Side-chain swaps in a minibinder for a plant Sm domain-containing protein

The target is an Sm domain-containing protein from Viridiplantae.

Target sequence: MSGDAASAQPTGSAKTPNDFLKSIKGRPVVVKLNSGVDYRGILACLDGYMNIAMEQTEEYVNGQLKNKYGDAFIRGNNVLYISTTKMTLGD

Starting binder: SEEEEEEEIEELIPEALNIIFEIMREIREMRERGEEDVLSEEGEEKFLRILREKFEEAAEREAGVSPDDPRVQDLLEGAMAFLKSFFERLRRQQ

Co-folded model of the target and the binder:
Amino acid sequence: MSGDAASAQPTGSAKTPNDFLKSIKGRPVVVKLNSGVDYRGILACLDGYMNIAMEQTEEYVNGQLKNKYGDAFIRGNNVLYISTTKMTLGD
Amino acid sequence: SEEEEEEEIEELIPEALNIIFEIMREIREMRERGEEDVLSEEGEEKFLRILREKFEEAAEREAGVSPDDPRVQDLLEGAMAFLKSFFERLRRQQ
């Protein structure tokens, strides 16, 4: 048992930005850009400037794989929306 | 089925991100129009309320999970903390 109980938990469920980042890291997502292009991959990080870092990223246009980028950096201003691989827009 | 519940919570991750991005874009547009009141304490509280409302609605509609589920609340509170940090950074840039 640690001798410092206050170090274990902030009162009132005080979450931090890092707690959110940990929750989303490693999740498979589809990022649709304003251009209509879909990026499928693993969410690696989200920064406070609305930028998204992804891993194992594949570019899809009209459901067809066009490129594989590996690591990708997507500016948040280009993001239309994000979805799971389970659900597709416009079906 | 605890494993199926984990998948349902995972489906909420994109929804949380979508809501946050939507809010951050709105804030950016308001600032570009000169509406700096958006960065006030009242402005921040308004958007945090919107985030909570939209996310809890999405939990019921998209995942079929109660908003009271601790996993939903943990994710929501993390998202709220992230949005708060966004406001703090914008204020510092002024």

All structures and binding outcomes here are computed predictions, and none comes from an experiment.

1. Swapping A to R at position 79 of the starting binder, our first template, sharply lowers predicted affinity. A79, in the binder's third helix, rests against target F20, and the variant cannot be placed reliably on the target. A long, charged side chain probably finds little room beside that aromatic ring.

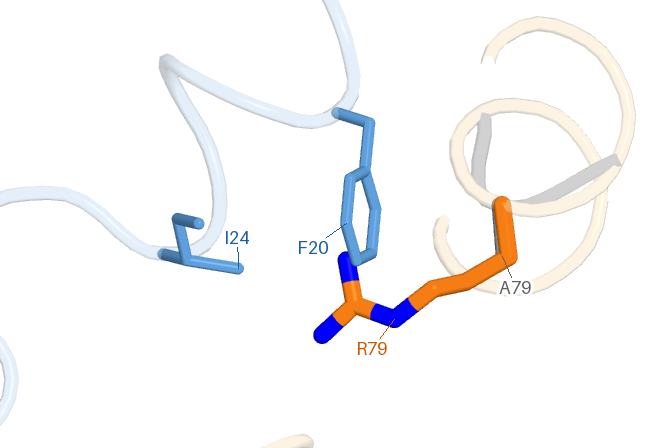
A to R at position 79 near target F20 and I24, overlaid on the template's pose, with the old side chain gray, the new one orange and target residues blue. The close-ups each come from a single predicted structure, whose polar contacts are dashed; the text goes by what most predictions agree on, which may be fewer bonds.

2. With F to N at position 21, the variant is predicted to bind far worse. F21, in the binder's first helix, covers target L46, M50, I52 and V79. With N there, no dependable binding arrangement emerges, likely because a small polar amide is a poor partner for this hydrophobic patch.

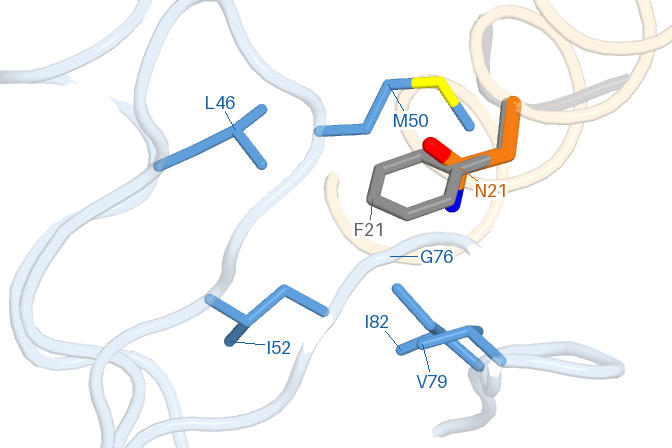
F to N at position 21, overlaid on the template's pose, near target L46, M50, I52 and V79.

3. Changing F to L at position 21 improves predicted affinity. Of the ring's partners, L keeps only target M50, but binder L17 gains target I24, binder R28 gains M50 and binder F86 gains G48. A smaller side chain that is still hydrophobic may let the helices settle more comfortably. This variant becomes the template.

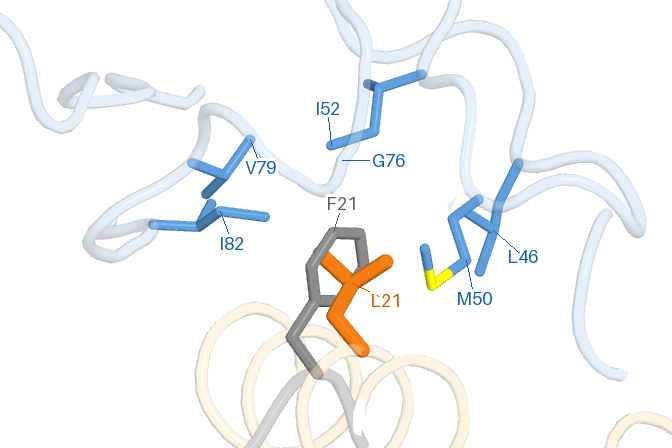
F to L at position 21, with target L46, M50, I52 and V79.

4. Following M to V at position 24, the binder is expected to bind much more weakly. Both side chains touch target M50, which also picks up binder I20 and F82. However, binder P14 loses target S83, binder R28 loses M50 and binder F86 loses G48. Short, branched V may shift how the first helix sits, so M stays.

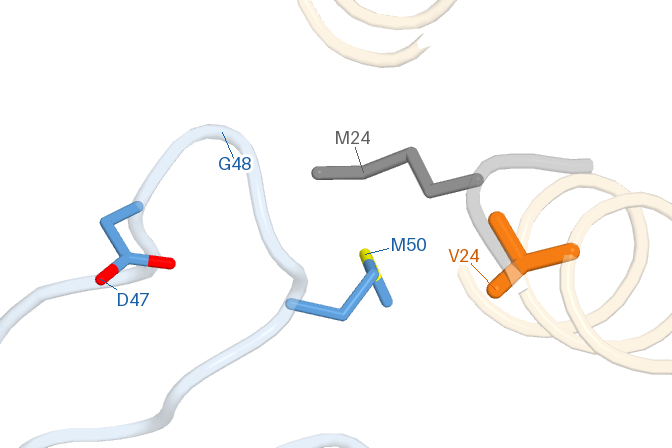
M to V at position 24, with target D47, G48 and M50.

5. The swap of F to L at position 82 makes modelled affinity fall steeply. From the third helix, F82 spans target P17, F20, L21 and L46, whereas L reaches only F20 and L46. Binder L21 gains target V79, and binder R28 loses M50. The broad ring seems necessary to fill this hydrophobic site.

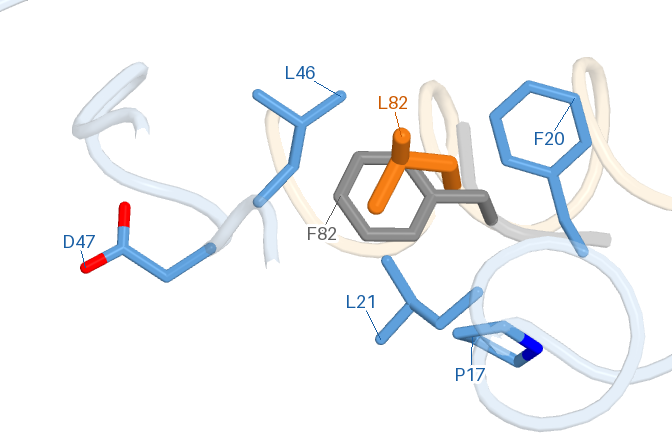
F to L at position 82, with target P17, F20, L21 and L46.

6. For S in place of L at position 17, the prediction is much poorer binding. Binder L17 nestles among target F20, I24 and I82, linking the target's helix to one of its strands. The variant has no well-defined docked position, plausibly because small, polar S leaves a gap among these nonpolar groups.

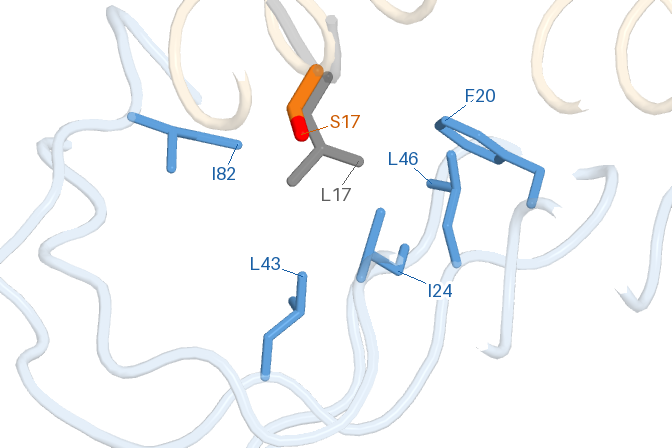
L to S at position 17, overlaid on the template's pose, near target F20, I24 and I82.

7. Changing F to Y at position 86 weakens predicted affinity, though less severely. Binder F86 lies against G48 in a target loop, while Y only grazes it. Glycine lets a ring come close to the backbone, and the added hydroxyl may hinder that approach. The template keeps F.

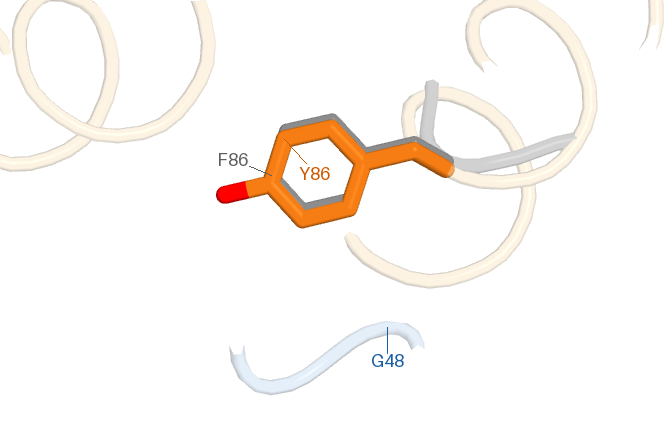
F to Y at position 86, beside target G48.

8. After A to I at position 81, computed binding is far weaker. Binder A81 fits against target T16 and P17, but I makes no lasting contact. Binder P14 also loses target S83, and binder L17 loses F20. The bulkier side chain probably pushes the third helix away from a close fit.

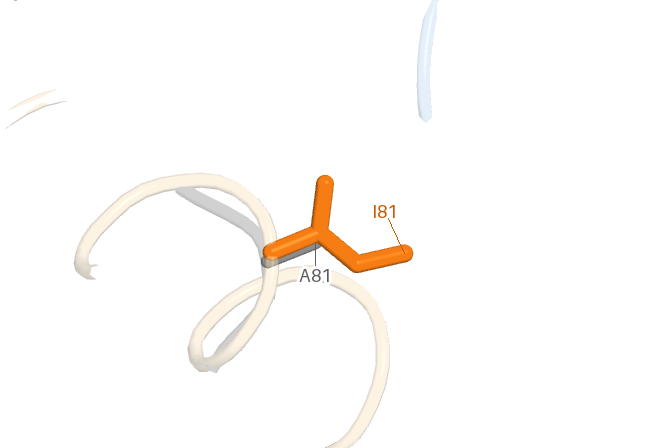
A to I at position 81, with the old binder overlaid on the new pose and no target residue near enough to draw.

9. Two swaps together, P to R at position 14 and E to P at position 77, cut predicted affinity sharply. In the template, binder P14 meets target I82, S83 and T84, and binder E77 lies along target K15. The variant's placement is unreliable. R could crowd the target strand and P could disrupt the third helix, but their effects cannot be separated.

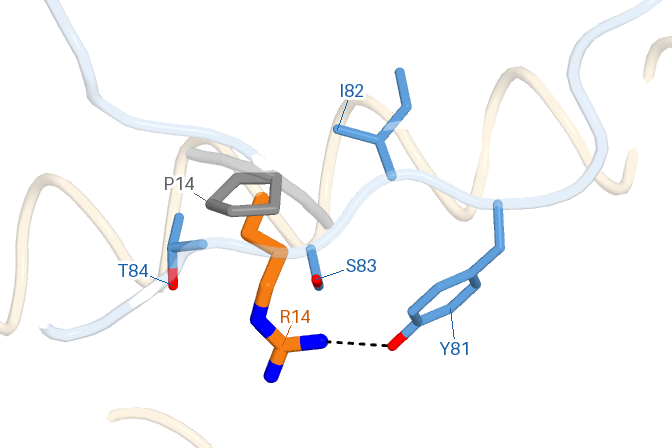
P to R at position 14, with target Y81, I82, S83 and T84.

10. The variant with L to K at position 21 is predicted to bind far worse. Binder L21 contacts target M50, while the K variant finds no convincing fit. Burying a charge here is probably costly, which agrees with the result for polar N.

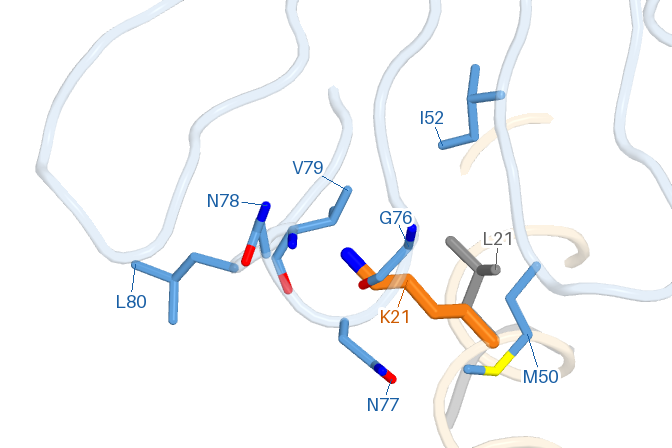
L to K at position 21, overlaid on the template's pose, near target M50, I52 and V79.

11. Changing P to A at position 14 improves predicted affinity. A keeps target I82 and S83 and gives up T84, which binder E11 now touches. Binder R25 loses its hydrogen bond to the backbone of target V79. The contacts alone do not explain the gain, but A may steady the first helix by restoring the backbone NH that proline lacks. This variant is the new template.

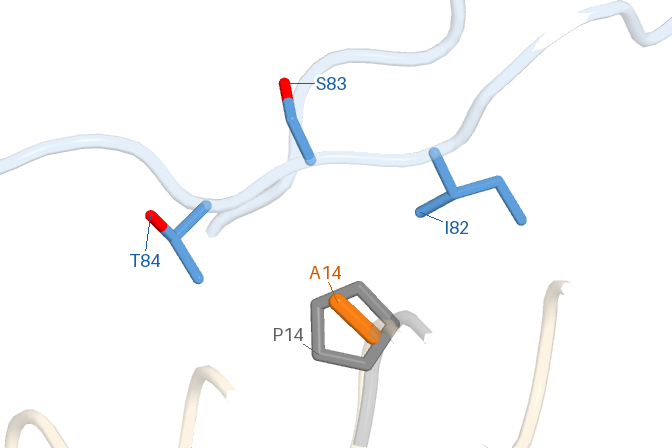
P to A at position 14, with target I82, S83 and T84.

12. Following E to D at position 6 and R to D at position 28, the binder is expected to bind about as strongly as before. Binder E6 forms a salt bridge with target R27, whereas D6 only brushes K86. Binder R28 leans on target M50, which D28 hardly reaches. Binder R25 and R89 gain hydrogen bonds to the backbones of target V79 and G48, respectively, perhaps offsetting the losses. Neither swap is kept.

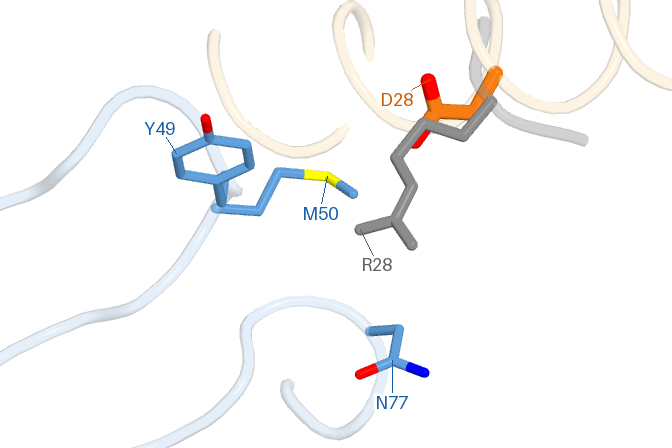
R to D at position 28, with target Y49, M50 and N77.

13. Swapping E to D at position 11 lowers modelled affinity. Binder E11 rests on T84 in a target loop, and D scarcely meets it, although binder L17 gains target L43. The charge is unchanged, so shorter reach or the weaker helix preference of D is the likelier cause. E stays.

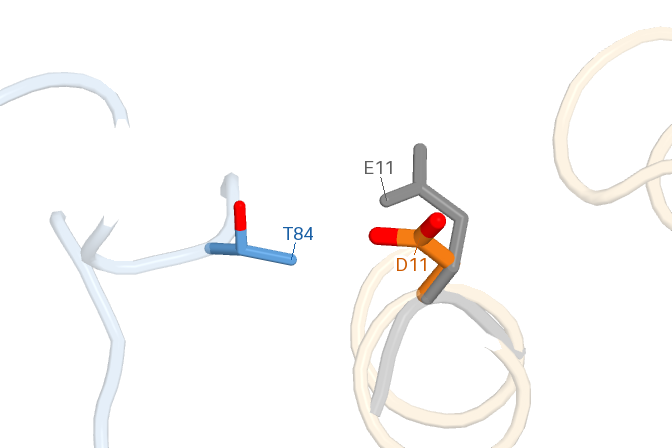
E to D at position 11, beside target T84.

14. With E to K at position 6 and A to K at position 79, predicted binding is far worse. Binder E6 pairs with target R27 and binder A79 touches target F20, but the variant has no trustworthy bound arrangement. K6 could repel R27, and K79 could crowd F20 as R appeared to. Either or both may be responsible.

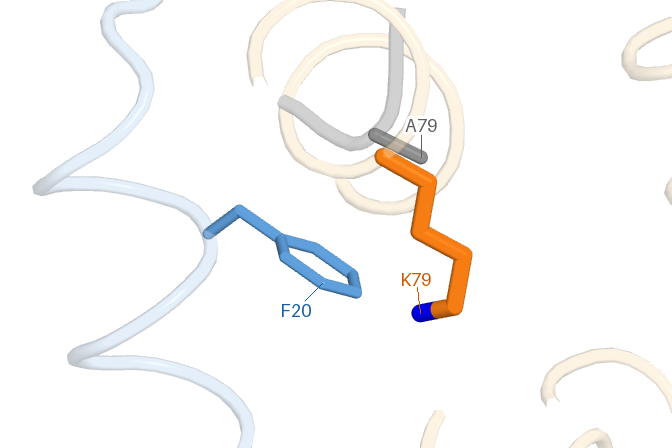
A to K at position 79, overlaid on the template's pose, beside target F20.

15. Changing I to M at position 13 greatly weakens predicted affinity. Both side chains contact target I24 and R27. Binder E7 gains a salt bridge with target K86, but binder E11 loses T84 and binder A14 loses I82. The longer M may lever this stretch of helix away from the target strand.

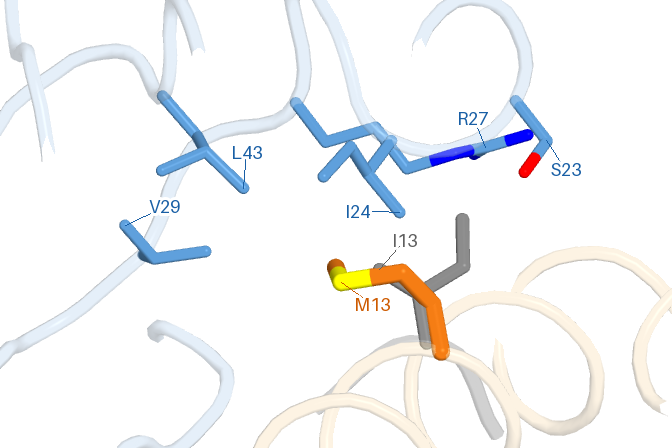
I to M at position 13, with target S23, I24, R27 and L43.

16. Following L to F at position 21, which restores the starting residue, computed binding is much weaker. In this template L touches target M50 and V79, and F adds L46, I52 and I82. The longer contact list does not explain the result. As in variant 3, L is preferred, possibly because the ring overfills the site.

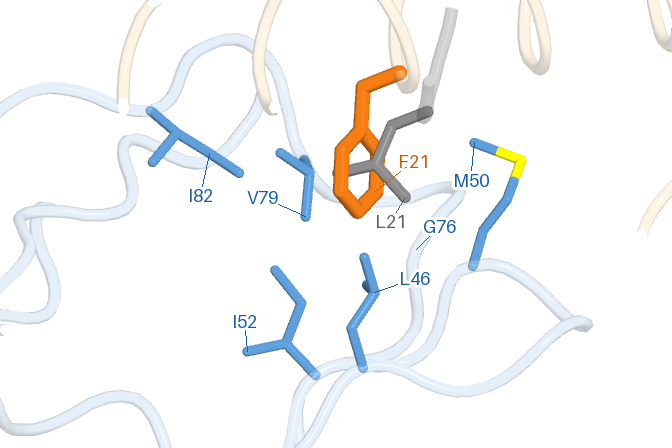
L to F at position 21, with target L46, M50, I52, V79 and I82.

17. When F to L at position 82 is made in the current template, predicted affinity falls steeply. L keeps target P17 but loses F20, L21 and L46. Binder L21 gains target I82 and binder R28 gains N77, while binder E11, I13 and A14 lose target T84, R27 and I82, respectively. As in variant 5, L seems too small to replace the ring.

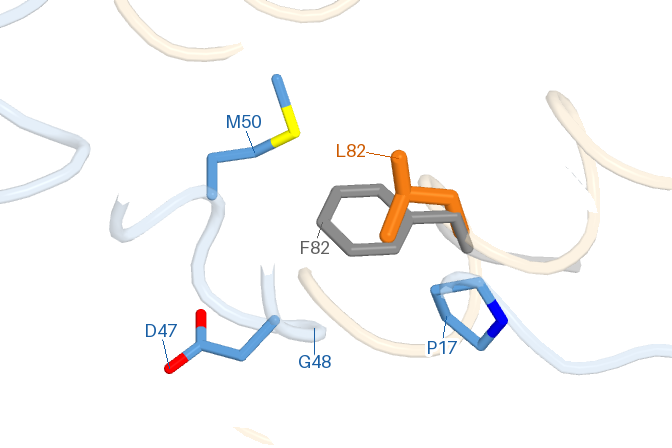
F to L at position 82, with the old binder overlaid on the new pose, near target P17, D47, G48 and M50.

18. The variant with E to D at position 10 and I to V at position 13 is predicted to bind better. Binder E10 only skims target R27, P28, T84 and T85, whereas D10 forms a salt bridge with R27 and sits against P28. V13 keeps target I24 and R27, and binder L17 trades target F20 for L43. The shorter side chains may allow a snugger fit around R27, though neither can be credited alone. Both are kept.

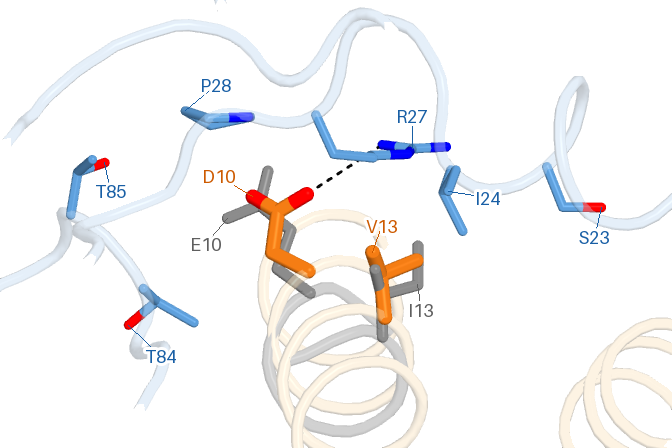
E to D at position 10 and I to V at position 13, with target I24, R27, P28 and T84.

Variant 18 is the best design overall. It carries D10, V13, A14 and L21, has a confidently modelled interface, and is predicted to bind far better than the starting binder.

Final binder: SEEEEEEEIDELVAEALNIILEIMREIREMRERGEEDVLSEEGEEKFLRILREKFEEAAEREAGVSPDDPRVQDLLEGAMAFLKSFFERLRRQQ

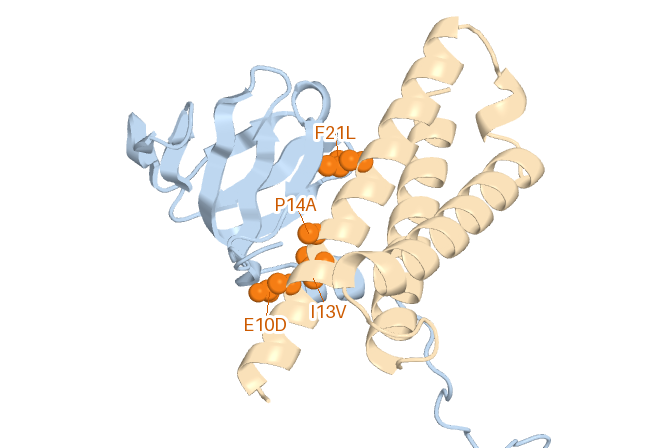
The final complex, with the target pale blue, the binder pale orange and the side chains that differ from the start as orange spheres.

The predictions favor a hydrophobic core of carefully sized side chains. In the first helix, that means L17 against target L43 and I82, and L21 and M24 against target M50. In the third helix, it means F82 across target P17, F20, L21 and L46, and F86 over target G48. Close approaches suit small residues: binder A14 at target I82 and S83, binder A79 at F20, and binder A81 at T16 and P17.

Around this core, the favored design offers target R27 the acidic D10 and E6, with compact V13 alongside, and keeps E11 against target T84. Binder N18, R25 and R89 hydrogen-bond to the target backbone, though none of them was varied.

The predictions argue against polar or charged side chains at binder positions 17 and 21, and against bulk at 79 and 81. They also disfavor near matches in chemistry that differ in shape: D at 11, M at 13, F at 21, V at 24, L at 82 and Y at 86.